# A minibinder against an Archelosauria tyrosine-protein phosphatase domain-containing protein

The binder covered a mostly helical surface of the target, where aromatic and aliphatic side chains lay among polar groups and exposed backbone. The target was a tyrosine-protein phosphatase domain-containing protein from Archelosauria, possibly a single domain of it, and the binder was an 88-residue miniprotein.

Target sequence: MPQELDNLQPYPVEILPAKLYMGNFKQACDQQILKDLKIKAQVNISEQPAALFAEDKLLHISVPDSPSADLFSSFPTICHFIDAQLNYGALLVFSSLGISRSSTVTMAYLMHSSQFSLKEAWEYVQKCKTNMRPNRGFVKQLSDWETQIYGTTITDISEPNY

Starting binder sequence: QPQAIEPDPARYEPGVRDEAEIQRRKFARIDELLGRDDDAALALADEVERDAEALRARHGNTPAYYDMRTLVKIARRRVRLARRRRAQ

The binder's third helix lay across the target from Pro76, Thr77 and His80 to His112 and the Trp145–Tyr150 stretch, while its N-terminal loop reached toward the target's Phe72 and Asp144. All structures and binding changes here came from computation, and none was measured. Each trial was built on and compared with the best design so far, called the template.

## Trial 1: P63Y

P63Y was predicted to impair binding severely. The binder's Pro63, early in the third helix, had only grazed the target's Thr77, and with tyrosine there the complex could not be modelled with confidence. So light a contact explained little, though proline may have helped set the start of the helix. The starting design remained the template.

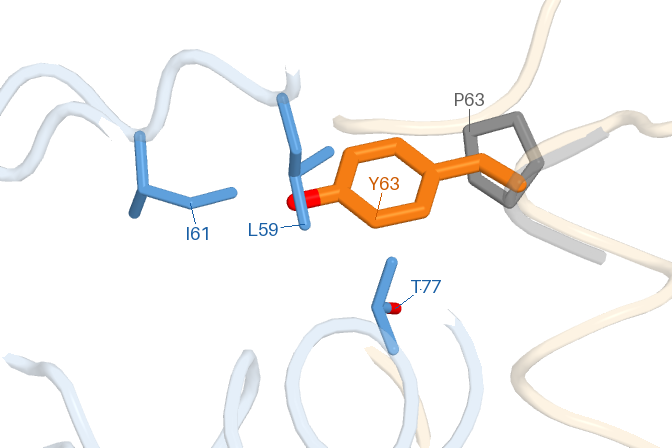
P63Y laid onto the earlier pose, with the old side chain in gray, the new one in orange and the target's Leu59, Ile61 and Thr77 in blue. Throughout, dashed lines are the polar contacts of just the one model drawn; the discussion ignores those that don't recur across predictions.

## Trial 2: D67N

The predicted effect of D67N was strongly negative. Asp67, on the binder's third helix, had rested against the target's Pro76 and hydrogen-bonded to both the side chain and backbone of Thr77. The asparagine variant had no reliable placement and was dropped. Since the two residues are similar in size, the charge or the pair of acceptor oxygens probably mattered.

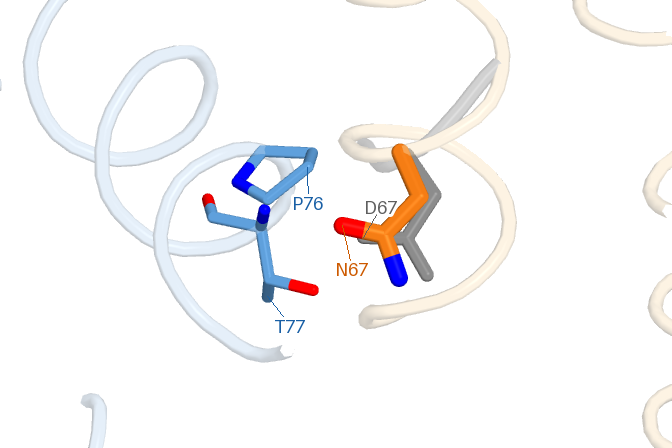
D67N overlaid on the earlier pose, beside the target's Pro76 and Thr77.

## Trial 3: L71I

L71I had a large negative predicted effect. The binder's Leu71 had merely brushed the target's Pro76, yet isoleucine left the binding mode uncertain. The contacts did not account for this; branching close to the backbone may have suited the third helix less well. Leucine stayed.

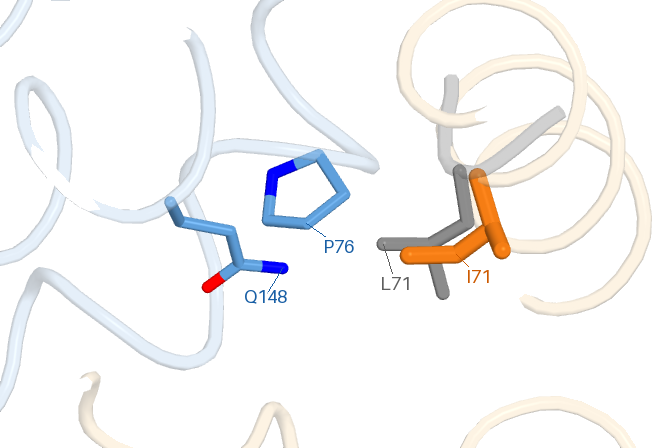
L71I near the target's Pro76 and Gln148.

## Trial 4: R77M

R77M was predicted to weaken binding greatly. From the third helix, the binder's Arg77 had hydrogen-bonded to the backbone of the target's Met111 and His112 while lying against Ile149. Methionine offers a long nonpolar chain but no hydrogen-bond donor, which may explain why no dependable complex emerged. The template was unchanged.

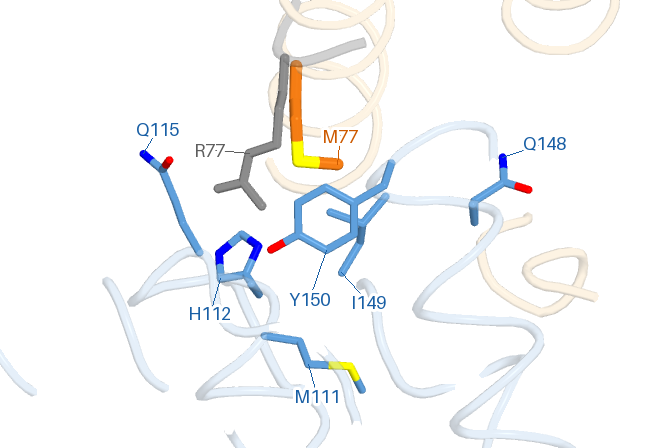
R77M superimposed on the earlier pose, with target residues including Met111, His112 and Ile149.

## Trial 5: E6H

E6H was predicted to improve binding. Neither glutamate nor histidine at this position in the binder's N-terminal loop held a steady contact with the target, so the contacts offered no explanation. Removing a negative charge may have changed how the loop settled. This variant became the template.

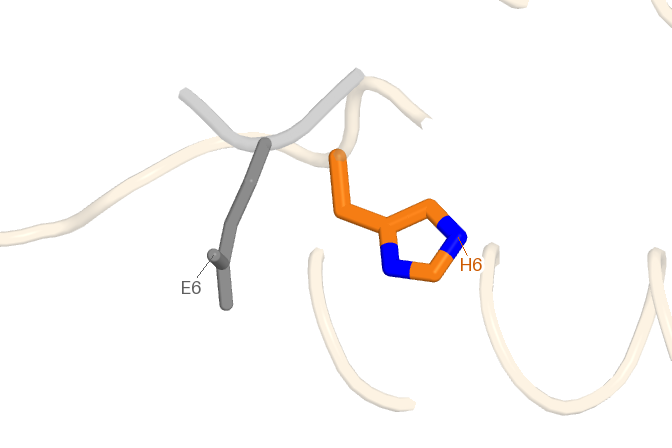
E6H, with no target residue close enough to be drawn.

## Trial 6: Q3L

For Q3L, the predicted effect was positive. The binder's Gln3 had lain against the target's Phe72, whereas leucine rested on Gln148. The binder's Gln1 meanwhile gained contact with Phe72 and Asp144, including a hydrogen bond to the latter. The benefit therefore seemed to come from a rearranged loop as well as from the nonpolar side chain itself. Leu3 joined His6 in the template.

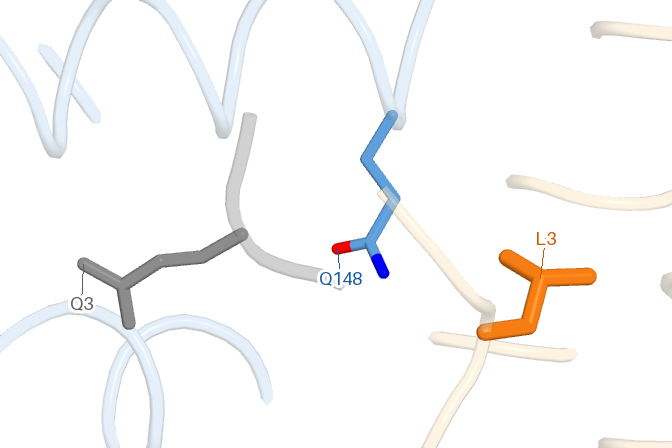
Q3L beside the target's Gln148, with the old binder laid onto the new pose.

## Trial 7: R77T

R77T was predicted to impair binding sharply, and was not kept. The variant could not be confidently positioned. Threonine has a hydroxyl donor, but is probably too short to reach the backbone of the target's Met111 and His112 or to cover Ile149 as arginine had. Together with R77M, this suggested that the position needed both reach and hydrogen-bond donors.

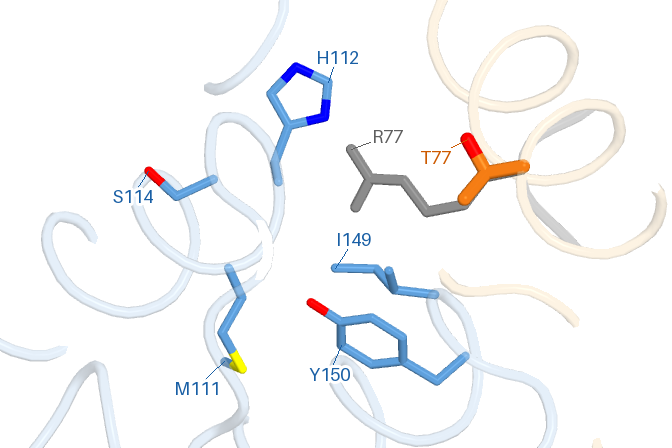
R77T placed on the earlier pose, with target residues including Met111, His112 and Ile149.

## Trial 8: L81A

With L81A, predicted binding fell steeply. Leu81, toward the end of the binder's third helix, had packed against the target's Tyr150, and the alanine variant gave no trustworthy pose. A methyl group presumably covered too little of the aromatic ring to secure this end of the interface. Leucine was retained.

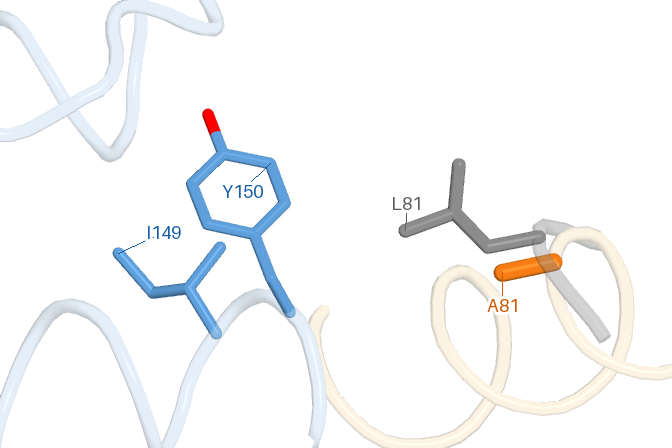
L81A next to the target's Ile149 and Tyr150.

## Trial 9: Q1R, P7D and T70E

Together, Q1R, P7D and T70E had a strongly negative predicted effect. In the binder's loop, Arg1 still touched the target's Phe72 and Asp144, but lacked glutamine's hydrogen bond to Asp144 and its contact with Gln148. Asp7 lost proline's faint contact with Ser73.

On the third helix, Thr70 had hydrogen-bonded to the backbone of the target's Pro76 and His80. Glu70 bonded instead to the His80 and His112 side chains, while still lying against Pro76 and Trp145. The binder's Lys73 and Arg78 gained hydrogen bonds, but its Pro2 lost one, and its Tyr66 and Asp67 lost packing on the target's Phe81 and Pro76, respectively. The new bonds apparently did not make up for the altered fit. No single replacement could be blamed, and none was kept.

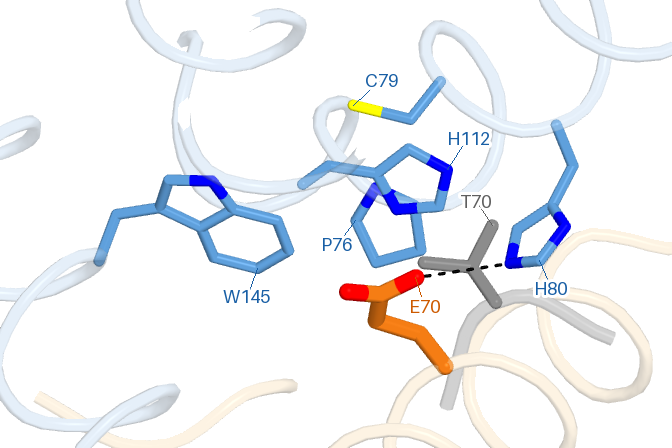
T70E among the target's Pro76, Cys79, His80, His112 and Trp145.

## Trial 10: R11Y, D67M and R78Q

The combination of R11Y, D67M and R78Q was predicted to impair binding heavily. The binder's loop residue Arg11 had hydrogen-bonded to the target's Ser74 and Thr77, Asp67 had also bonded to Thr77, and Arg78 in the third helix had lain over Ile149 and Gly151. No credible pose was found, and the set was discarded. Losing the aspartate was a plausible cause, given D67N, but the three effects could not be separated.

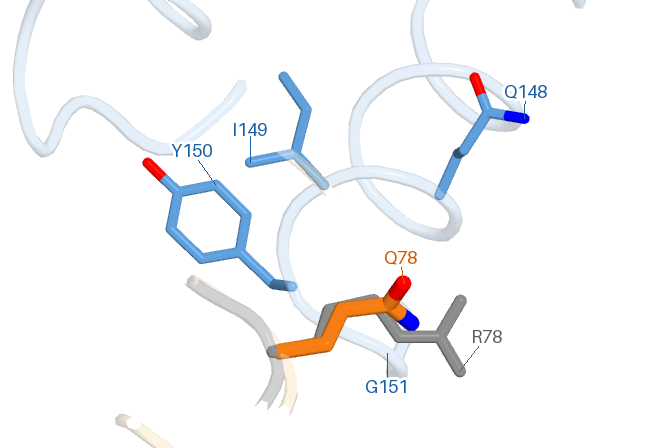
R78Q overlaid on the earlier pose, near the target's Gln148, Ile149, Tyr150 and Gly151.

## Trial 11: T70F

The predicted effect of T70F was large and negative. The binder's Thr70 had fitted against the target's Pro76 and Trp145, with hydrogen bonds to the backbone of Pro76 and His80. Phenylalanine has no hydroxyl and was probably too bulky for this central site; the resulting arrangement was too uncertain to interpret. Threonine remained in the template.

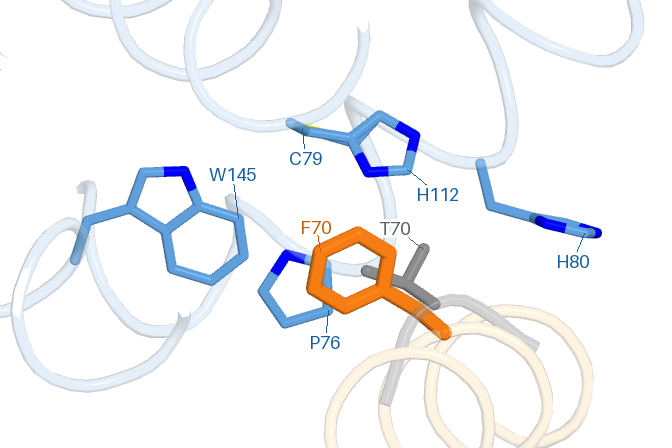
T70F with the target's Pro76, Cys79, His80, His112 and Trp145.

## Trial 12: R69F, R77E and L81I

R69F, R77E and L81I were jointly predicted to make binding much weaker. These third-helix positions had contacted, in turn, the target's His80, the Met111/His112 backbone with Ile149, and Tyr150. The variant lacked a convincing pose and was set aside. Glutamate cannot donate hydrogen bonds as Arg77 did, which fitted the earlier results there, although the other two replacements may also have contributed.

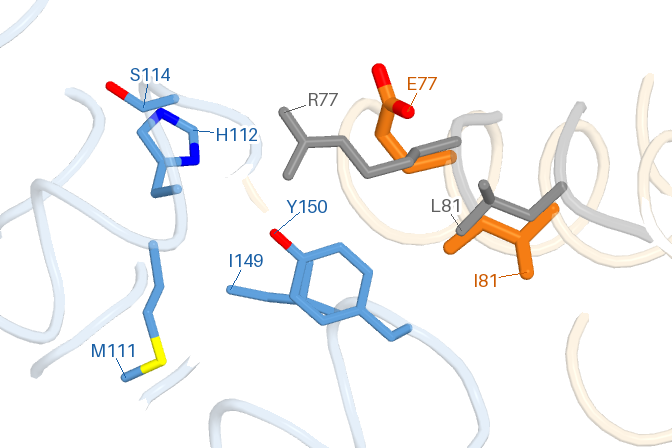
R77E and L81I laid onto the earlier pose, with target residues including Met111, His112, Ile149 and Tyr150.

## Trial 13: Y66F, D67Y and I74M

For Y66F, D67Y and I74M together, the predicted effect was strongly negative. On the binder's third helix, Tyr66 had covered the target's Thr77, His80 and Phe81, Asp67 had bonded to Thr77, and Ile74 had nestled against Trp145, Gln148 and Ile149. The modelling settled on no reliable complex. Exchanging the small carboxylate for a large ring may have been enough, so little could be concluded about the other two replacements. The template stood.

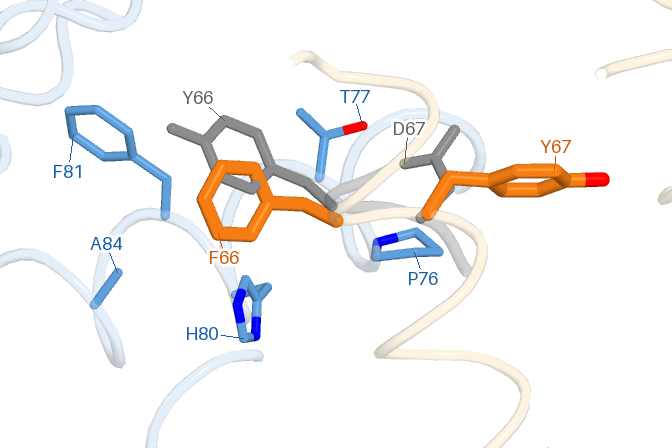
Y66F and D67Y superimposed on the earlier pose, by the target's Pro76, Thr77, His80, Phe81 and Ala84.

## Trial 14: P7L, I22A and R69M

P7L, I22A and R69M together were predicted to improve binding. The binder's Met69 lay against the target's His80 as arginine had, suggesting that this contact did not need a positive charge. Leu7 gave up proline's slight touch on Ser73, and position 22, in the first helix, had no lasting target contact before or after.

The binder's loop also shifted. Ile5 and His6 gained contact with the target's Phe72, His6 left Ser73, and Gln1 traded its contacts with Asp144 for a backbone hydrogen bond to Gln148. Removing the proline may have allowed this, but no replacement was tested alone. All three entered the template.

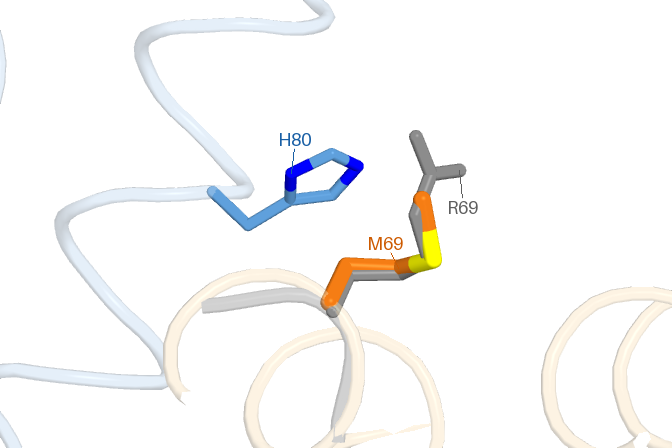
R69M beside the target's His80.

## Trial 15: H6F, P63K and I74L

The set H6F, P63K and I74L was predicted to impair binding markedly. By then the binder's His6 touched the target's Phe72 and Pro76 and hydrogen-bonded to Gln148. Phe6 spread further, over Ser73, Trp145 and Gln148 as well, but could not make that bond. Lys63 packed against and bonded to Thr77, which proline had only skimmed, and Leu74 kept isoleucine's contacts with Trp145 and Ile149.

Elsewhere, the binder's Pro2 lost its backbone bond to the target's Gln148, Ile5 left Phe72, and Thr70 left Trp145. These losses may have outweighed the added contacts, though the responsible replacement was not isolated. None was carried forward.

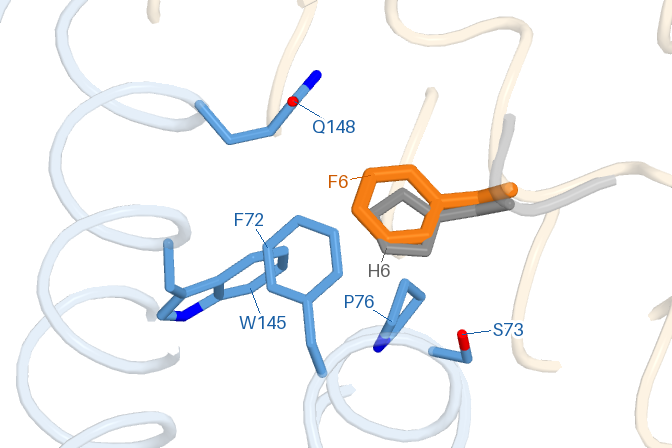
H6F among the target's Phe72, Ser73, Pro76, Trp145 and Gln148.

## The resulting design

The best design came from trial 14 and carried Q3L, E6H, P7L, I22A and R69M. Its interface was modelled with confidence, and it was predicted to bind far better than the starting design.

Final binder sequence: QPLAIHLDPARYEPGVRDEAEAQRRKFARIDELLGRDDDAALALADEVERDAEALRARHGNTPAYYDMMTLVKIARRRVRLARRRRAQ

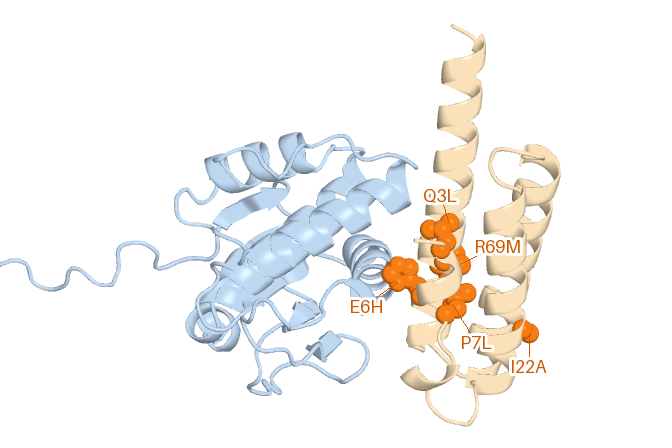
The whole final complex, with the target in pale blue, the binder in pale orange and the side chains that differ from the start as orange spheres.

## What the predictions favored

The predictions favored a third helix that kept its polar anchors: Asp67 for the target's Thr77, a small hydroxyl-bearing Thr70 for the Pro76/His80 backbone, and a long, hydrogen-bond-donating Arg77 for the Met111/His112 backbone. Leu81 supplied nonpolar bulk against the target's Tyr150. The binder's Tyr66, Ile74, Arg78 and Lys73, the last in a salt bridge with the target's Asp83, completed this face but were never replaced alone.

Predicted gains came mainly with changes to the N-terminal loop, where Leu3 and His6 ended up against the target's Gln148 and Phe72, respectively. Methionine was acceptable at binder position 69, beside the target's His80. The predictions argued against removing the charge at binder position 67 or 77, enlarging position 70, or shrinking position 81. They also favored keeping Pro63 and Leu71, although both barely met the target.